# Side-chain edits in a minibinder against a DUF2750 domain-containing protein

The target was a DUF2750 domain-containing protein from *Aquitalea magnusonii*.

Target sequence: MILRRIENIFKLDSRLRFDYFIRKVVDFEVVWGLYGTGWAASIVNGEEVIPFWPEEEFARICADGEWKGFSAKAILLDNFLLKWLPGMKRDGRRSAVFPNVDGKAVVVDVDELYDLIVCEKKQYE

Starting binder sequence: QVKRNPDGGNTYSFFLVKIDLTLRNSKGEEFTFHIKQVFMIEPDLLSDEEIEEEVREAYRAAIAAAMAEAGVDDEELLEELLERFLNQ

A model of the two together, with the target as the first chain:
């Protein structure tokens, strides 16, 4: 059952996974990255991006290939919004949101990601 | 490159450690690593010298982890590789 849910969600196209990510990180108040000695990163068309997942198990499943042996590591949503995204903007980095096992993801500007998360948060106030 | 926040405010900065490395252990097994990891730092809390040390230790940690996975325990090699990648 859990494997079927995970497989079904990973089969969603990247836009639908992006929408899922926004809802779930607000609902759970946590964002997940992959952590080895440092945080997982990739280079897409010469651009340095950092991948994030909405739930631990999705991140763990993507800990393969170049990220084999990495662990899922939680980032509190408030810390993500107040320190991570601003720092990534200053450094010129974007986010790869909810990569699937093939590494496909929406790559998004940190300002857009910030605004969408804040907009979603307001629905719970 | 590590950037400070000129307007104040304490945010993170991230620097990329990118290492391509092939290691051979004592059994003759070969391991190839393509390391791409970002390390978080709080540059507004650190001096220039402290930032340089954070970068050095990030490279050291990444190389040491690769050597451990390959089964290579050689401190002289670690220091040699560290100097190589810091000077690239």
């Amino acid at each position: 059952m859990i494997l079927r849910r995970i497989e079904n969600i990973f089969k969603l196209d990247s836009r639908l996974r992006f929408d899922y990510f926004i809802r779930k990180v607000v609902d759970f108040e946590v964002v997940w990255g992959l952590y080895g000695t440092g945080w997982a990163a990739s280079i897409v068309n010469g651009e340095e991006v950092i991948p994030f997942w909405p739930e631990e198990e999705f991140a763990r499943i993507c800990a393969d290939g170049e990220w084999k042996g990495f662990s899922a590591k939680a980032i509190l949503l408030d810390n993500f919004l107040l320190k991570w995204l601003p720092g990534m903007k200053r450094d010129g980095r974007r986010s790869a949101v909810f990569p699937n096992v093939d590494g496909k993801a929406v790559v998004v500007d940190v300002d857009e990601l910030y605004d969408l998360i804040v907009c979603e948060k307001k629905q719970y106030e | 490159q590590v950037k400070r926040n000129p307007d104040g405010g304490n945010t993170y900065s991230f620097f990329l450690v990118k290492i391509d490395l092939t290691l051979r252990n004592s059994k003759g097994e070969e391991f190839t690593f393509h390391i791409k990891q970002v390390f978080m730092i709080e540059p507004d809390l650190l001096s220039d010298e402290e930032i340089e040390e954070e970068v050095r230790e990030a490279y050291r940690a990444a190389i040491a982890a690769a050597m451990a996975e390959a089964g290579v325990d050689d401190e002289e090699l670690l220091e040699e590789l560290l100097e190589r990648f810091l000077n690239q």

All structures and binding effects described here were predicted computationally, not measured in the laboratory.

## L16N and E42Y

Upon the edits L16N and E42Y, the complex was predicted to form less readily than with the parent, the best design so far and here the starting binder. In the binder's first strand, L16 had rested against target E48, whereas asparagine hydrogen-bonded to E48 and R93. Binder loop residue E42 had formed a salt bridge with target K83, which tyrosine only grazed. The new hydrogen bonds may not have repaid the lost packing and charge pairing.

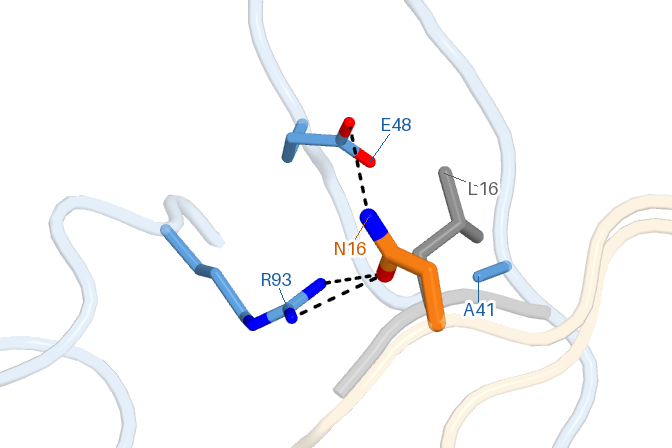
L16N beside target A41, E48 and R93, with the old side chain gray, the new one orange and target residues blue. Here and below, any dashes link polar atoms that lie close in one sampled model; the text follows the consensus of the predictions, so the two can differ.

## S13D and F14S

For S13D with F14S, both in the first strand, the prediction was reduced binding. S13 had hydrogen-bonded to target D91, but aspartate, sharing that residue's charge, hardly met it. F14 had lain against the target's helical W84, G87 and M88. Serine still hydrogen-bonded to D91 and R93 but lost this packing, probably leaving a hydrophobic surface poorly covered.

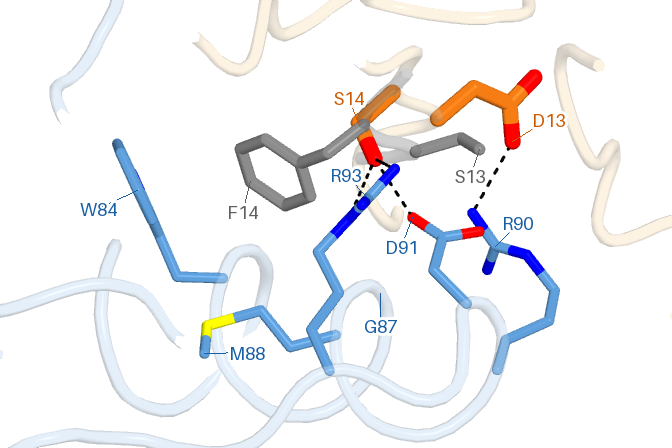
F14S and S13D with target W84, G87, M88, R90, D91 and R93.

## T11S and P43E

The candidate carrying T11S and P43E was predicted to bind far more loosely than the parent, and no reliable binding pose emerged. In the binder's loops, T11 had contacted target P86 and hydrogen-bonded to R90, while P43 only brushed R90. Serine removes a methyl group and glutamate releases proline's backbone constraint, but the contacts did not explain so large a loss.

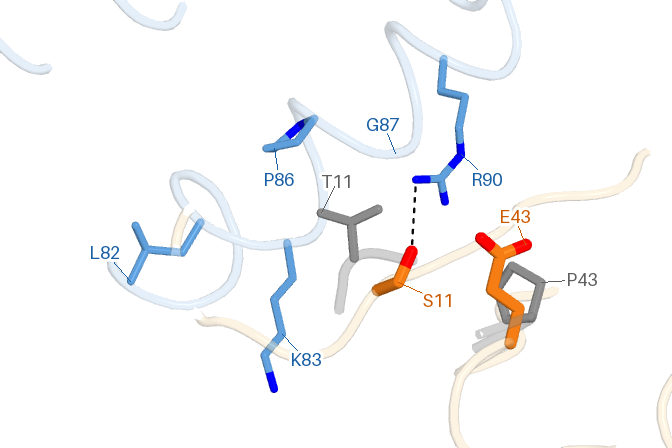
T11S and P43E with target L82, K83, P86, G87 and R90.

## L16I and A62G

L16I and A62G left a much weaker predicted binder, again without a dependable pose. L16 had leaned on target E48, and A62, in the binder's first helix, had scarcely reached target T37. Isoleucine branches closer to the backbone than leucine, and glycine tends to destabilize helices, so either local fit or the fold could have suffered.

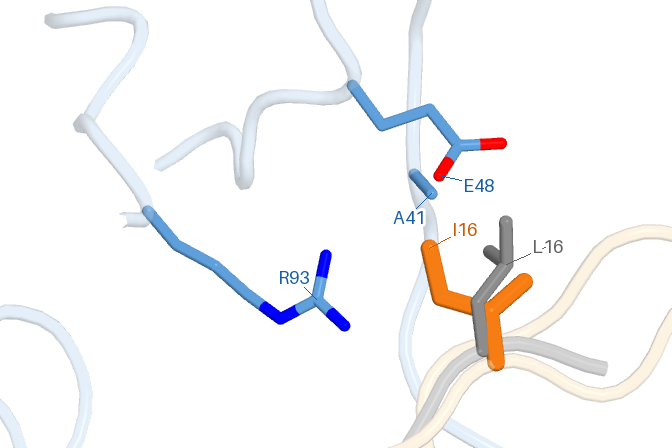
L16I with target A41, E48 and R93.

## Y12F and P43E

With Y12F and P43E present, the binder's modelled hold loosened, and its pose changed. Loop residue Y12 had hydrogen-bonded to target N79, packed against N79, K83 and W84, and made backbone hydrogen bonds to K83 and R90. Phenylalanine, lacking the hydroxyl, lay only against W84 and G87, and E43 found no lasting partner. The hydroxyl may have helped position the loop, although P43E could also have contributed.

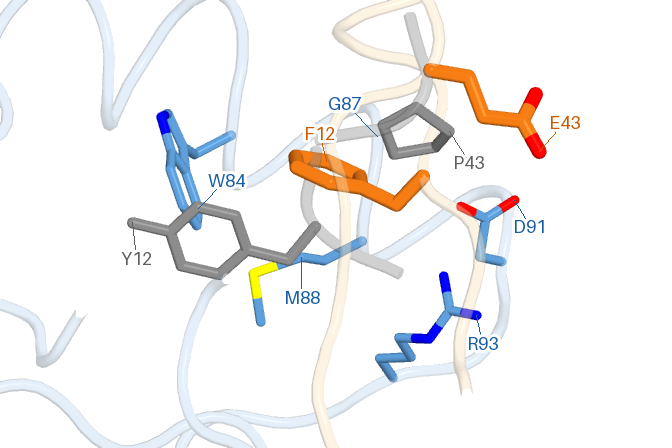
Y12F and P43E, the old binder laid onto the new pose, with target W84, G87, M88, D91 and R93.

## F14W and Q37Y

Once the binder acquired F14W and Q37Y, the complex was expected to be far less stable, and it could not be modelled with confidence. Q37, in the binder's second strand, had hydrogen-bonded to the backbone of target T37 and G38 and rested against G38 and F70. Tyrosine removed its amide, while tryptophan may have been too large for the site of F14.

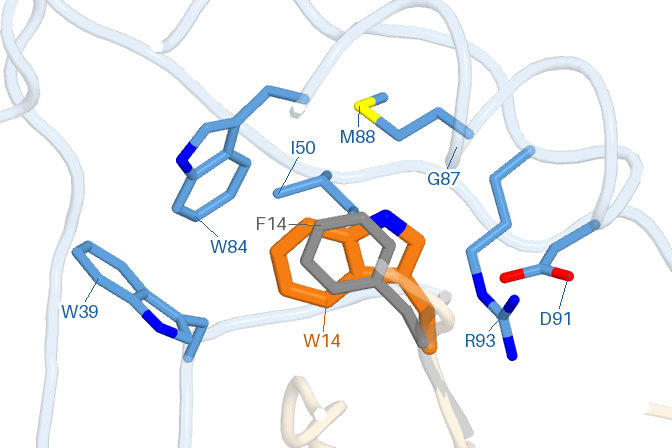
F14W with target W39, I50, W84, G87, M88, D91 and R93.

## F14I and Q37N

Upon F14I and Q37N, the complex was predicted to form much less readily, with no convincing pose. Isoleucine kept position 14 hydrophobic but lacked the flat ring that had met target W84. Asparagine kept the amide at position 37 but shortened its reach toward the target backbone. Shape and length therefore seemed to matter at one or both positions.

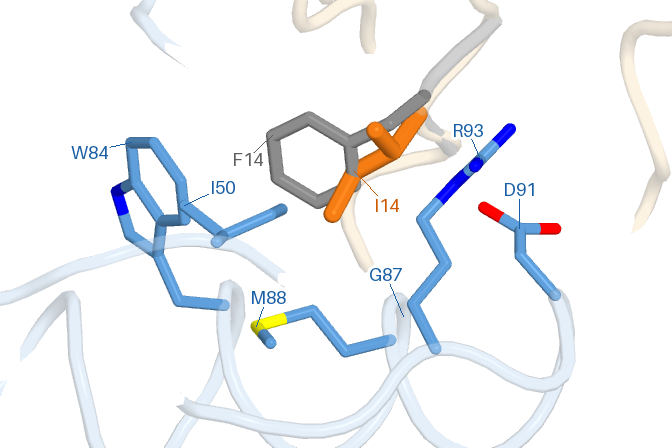
F14I with target I50, W84, G87, M88, D91 and R93.

## F14K and K18I

The prediction for F14K with K18I was sharply reduced binding, and the binder's placement was uncertain. Lysine put a charge where the F14 ring had covered target W84 and M88, a plausibly costly exchange. The effect of replacing first-strand K18, which had lain against target I43, could not be separated from it.

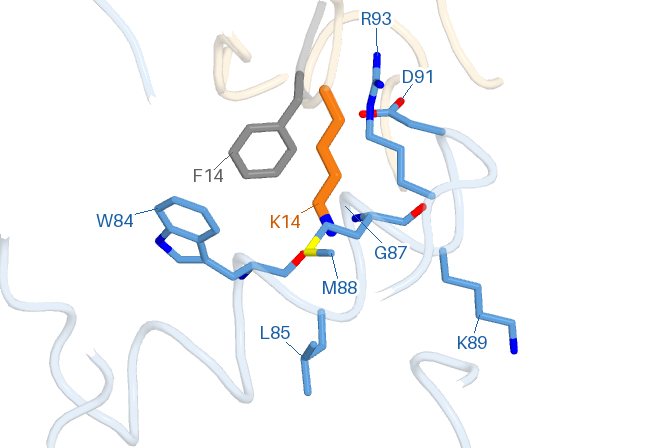
F14K, the variant laid onto the earlier design's pose, with target W84, L85, G87, M88, K89, D91 and R93.

## K36L

The K36L candidate was predicted to bind more tightly than the parent. In the second strand, K36 had formed a backbone hydrogen bond with target A41, packed against I43 and made a salt bridge with E66. Leucine gave up the salt bridge, kept the backbone bond and fitted against A41, S42 and I43. Close nonpolar packing apparently counted for more here than the charge pair. This candidate became the parent.

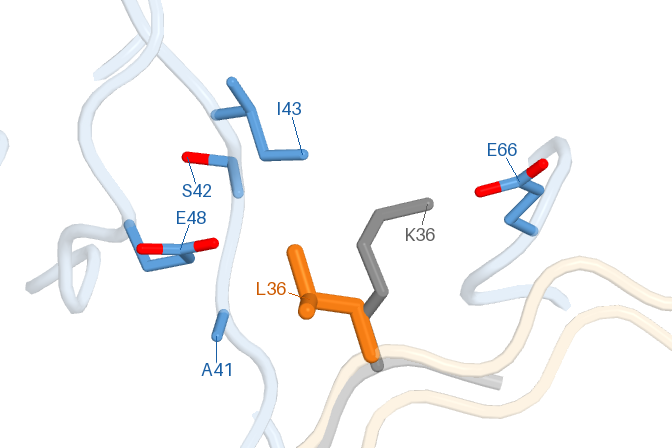
K36L with target A41, S42, I43, E48 and E66.

## L16P and L36V

L16P and L36V made a stronger predicted binder. Proline still rested on target E48, and valine preserved leucine's backbone bond and packing partners. Binder K18 now also met E48, while binder E42 lost its salt bridge with target K83. Valine suits strands and proline restricts the backbone, so the pair may have steadied the binding conformation, but neither could be credited alone. Both were carried forward.

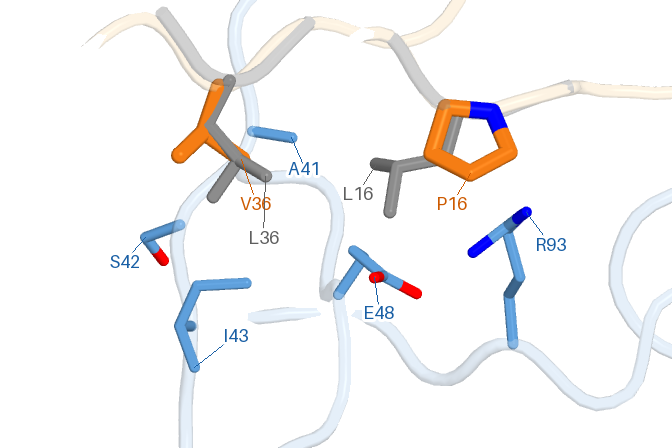
L36V and L16P with target A41, S42, I43, E48 and R93.

## V36Y and Q37F

With V36Y and Q37F present, the binder's predicted hold slackened. Tyrosine still lay against target A41, S42 and I43 but lost the backbone hydrogen bond to A41. Phenylalanine touched target T37 and G38 without the hydrogen bonds that glutamine had made to them. The larger rings seemed to disturb the second strand's pairing with the target.

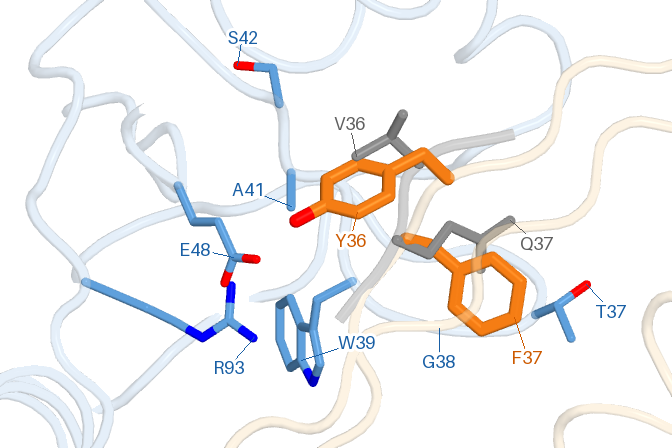
V36Y and Q37F with target T37, G38, W39, A41, S42, E48 and R93.

## V36Y

When the binder acquired V36Y alone, the complex was computed to be less stable. Tyrosine reached target E48 and R93 and hydrogen-bonded to both, but the backbone bond to A41 again disappeared, and binder P16 and K18 no longer packed against E48. The ring alone was thus enough to lower predicted binding, probably by crowding its neighbours and displacing the strand.

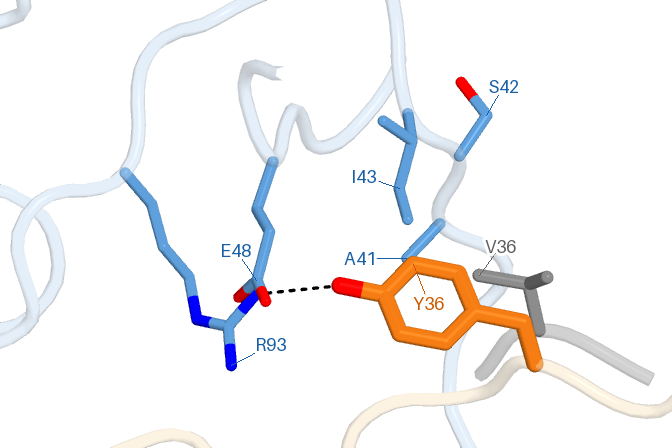
V36Y with target A41, S42, I43, E48 and R93.

## T11F

Upon T11F, the complex was predicted to form about as readily as before. Phenylalanine kept the contact with target P86 and the backbone hydrogen bond to R90, and replaced threonine's side-chain hydrogen bond to R90 with packing against it. The exchange appeared roughly even, and the parent was retained.

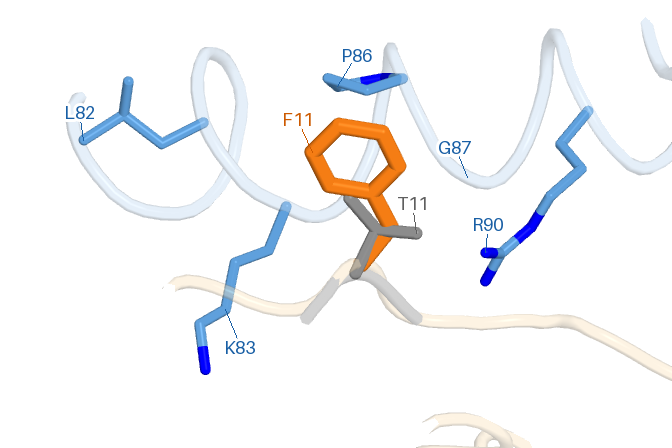
T11F with target L82, K83, P86, G87 and R90.

## T11F and F39N

For T11F together with F39N, the prediction was enhanced binding. F11 behaved as it had alone. In the second strand, F39 had rested on target T37 and G38, whereas asparagine hydrogen-bonded to the T37 backbone, although binder Q37 and V38 lost some contacts. Because T11F alone was neutral, the gain pointed to F39N, by itself or in combination. A small amide probably suited this target loop better than a ring. Both edits passed into the new parent.

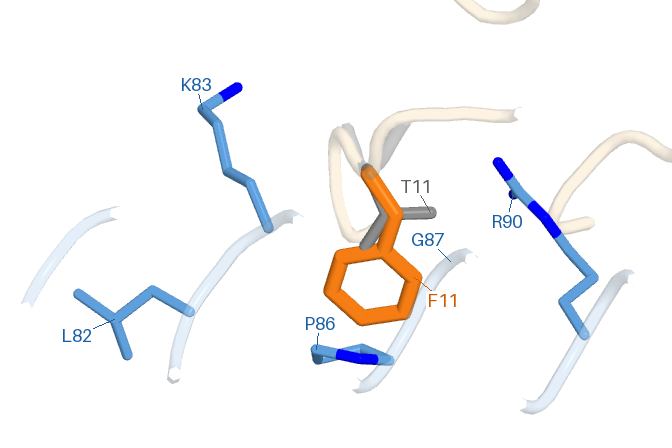
T11F with target L82, K83, P86, G87 and R90.

## K3D and N5F

The candidate with K3D and N5F was predicted to bind on a par with the parent. Both residues, in the binder's N-terminal loop, had lain against target R90. Aspartate made no persistent contact, while phenylalanine settled on target L85, P86, K89 and Y114, and binder R4 gained a salt bridge with target D115. These gains may simply have offset the losses around R90, and the edits were not kept.

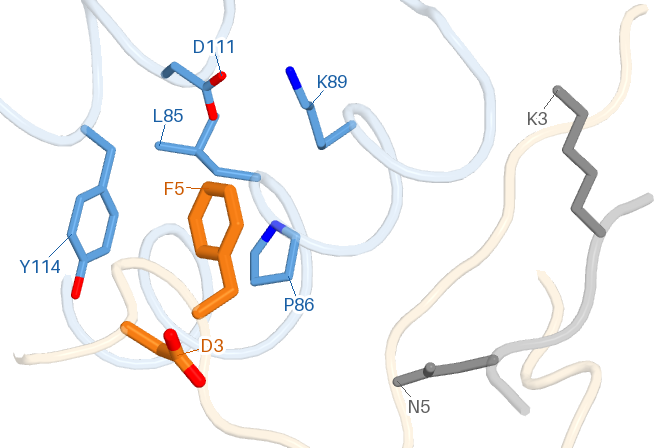
N5F and K3D, the old binder laid onto the new pose, with target L85, P86, K89, D111 and Y114.

## P16K

P16K left a weaker predicted binder. Lysine rested on target E48, as proline had, but formed no salt bridge with it, and binder K18 lost both its packing and its salt bridge there. A second, flexible cation near E48 may have disrupted the existing pair without replacing it.

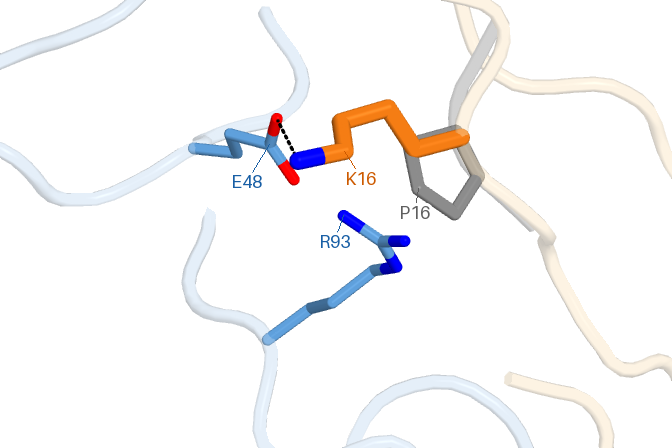
P16K with target E48 and R93.

## F14Y and A61L

With F14Y and A61L present, the binder's hold was expected to loosen. Tyrosine kept phenylalanine's contacts with target I50, W84 and M88 and its backbone bonds to D91 and R93. In the first helix, A61 had packed against target T37, which leucine only skimmed. A hydroxyl in nonpolar surroundings or extra bulk on the helix could have been responsible, but the contacts did not settle which.

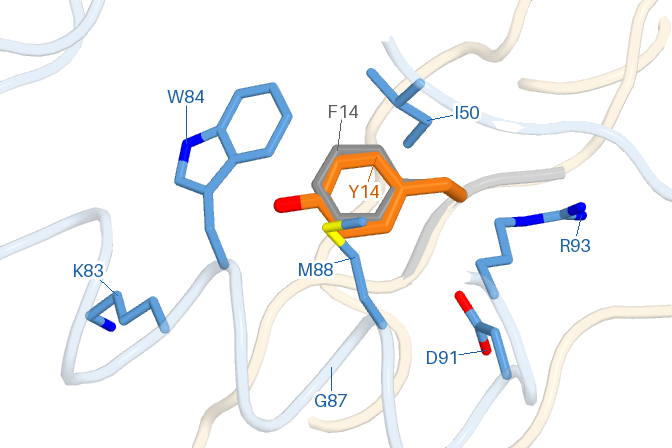
F14Y with target I50, K83, W84, G87, M88, D91 and R93.

## The resulting design and the target's preferences

The best design carried T11F, L16P, K36V and F39N. It was predicted to bind far better than the starting binder, with a confidently modelled interface.

Final binder sequence: QVKRNPDGGNFYSFFPVKIDLTLRNSKGEEFTFHIVQVNMIEPDLLSDEEIEEEVREAYRAAIAAAMAEAGVDDEELLEELLERFLNQ

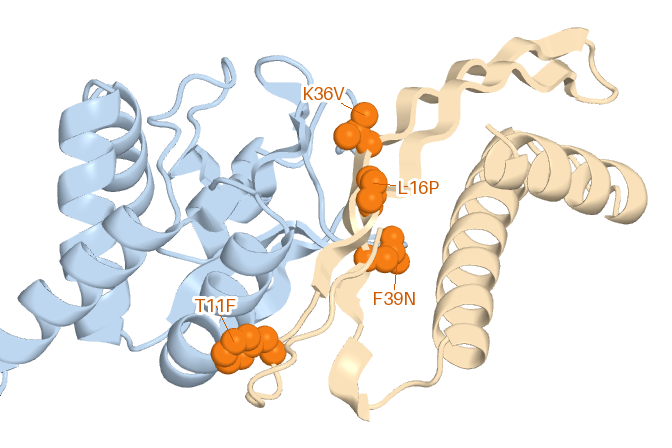
The whole final complex, with the target pale blue, the binder pale orange and side chains that differ from the start shown as orange spheres.

Against the target's helical surface, the predictions favored keeping binder Y12 beside N79, K83 and W84, S13 beside D91, and F14 on I50, W84 and M88. Every candidate that altered these residues fared worse, though each carried a second edit. Position 11 accepted threonine or phenylalanine, and the changes tried at positions 3 and 5 made little net difference.

Along target residues T37 to I43, the predictions favored a closely paired binder strand, with V36 and V38 hydrogen-bonded backbone to backbone with target A41 and W39. Position 36 called for a compact aliphatic side chain, and positions 37 and 39 for glutamine and asparagine, whose amides could reach the target backbone. Near target E48, the favored arrangement was binder P16 with K18 supplying the salt bridge.

The clearest choices to avoid were tyrosine at position 36 and lysine at position 16. Aromatic rings at 37, glutamate at 43 and any replacement tried for F14 also warranted caution, as they appeared only in paired edits with poorer predicted binding.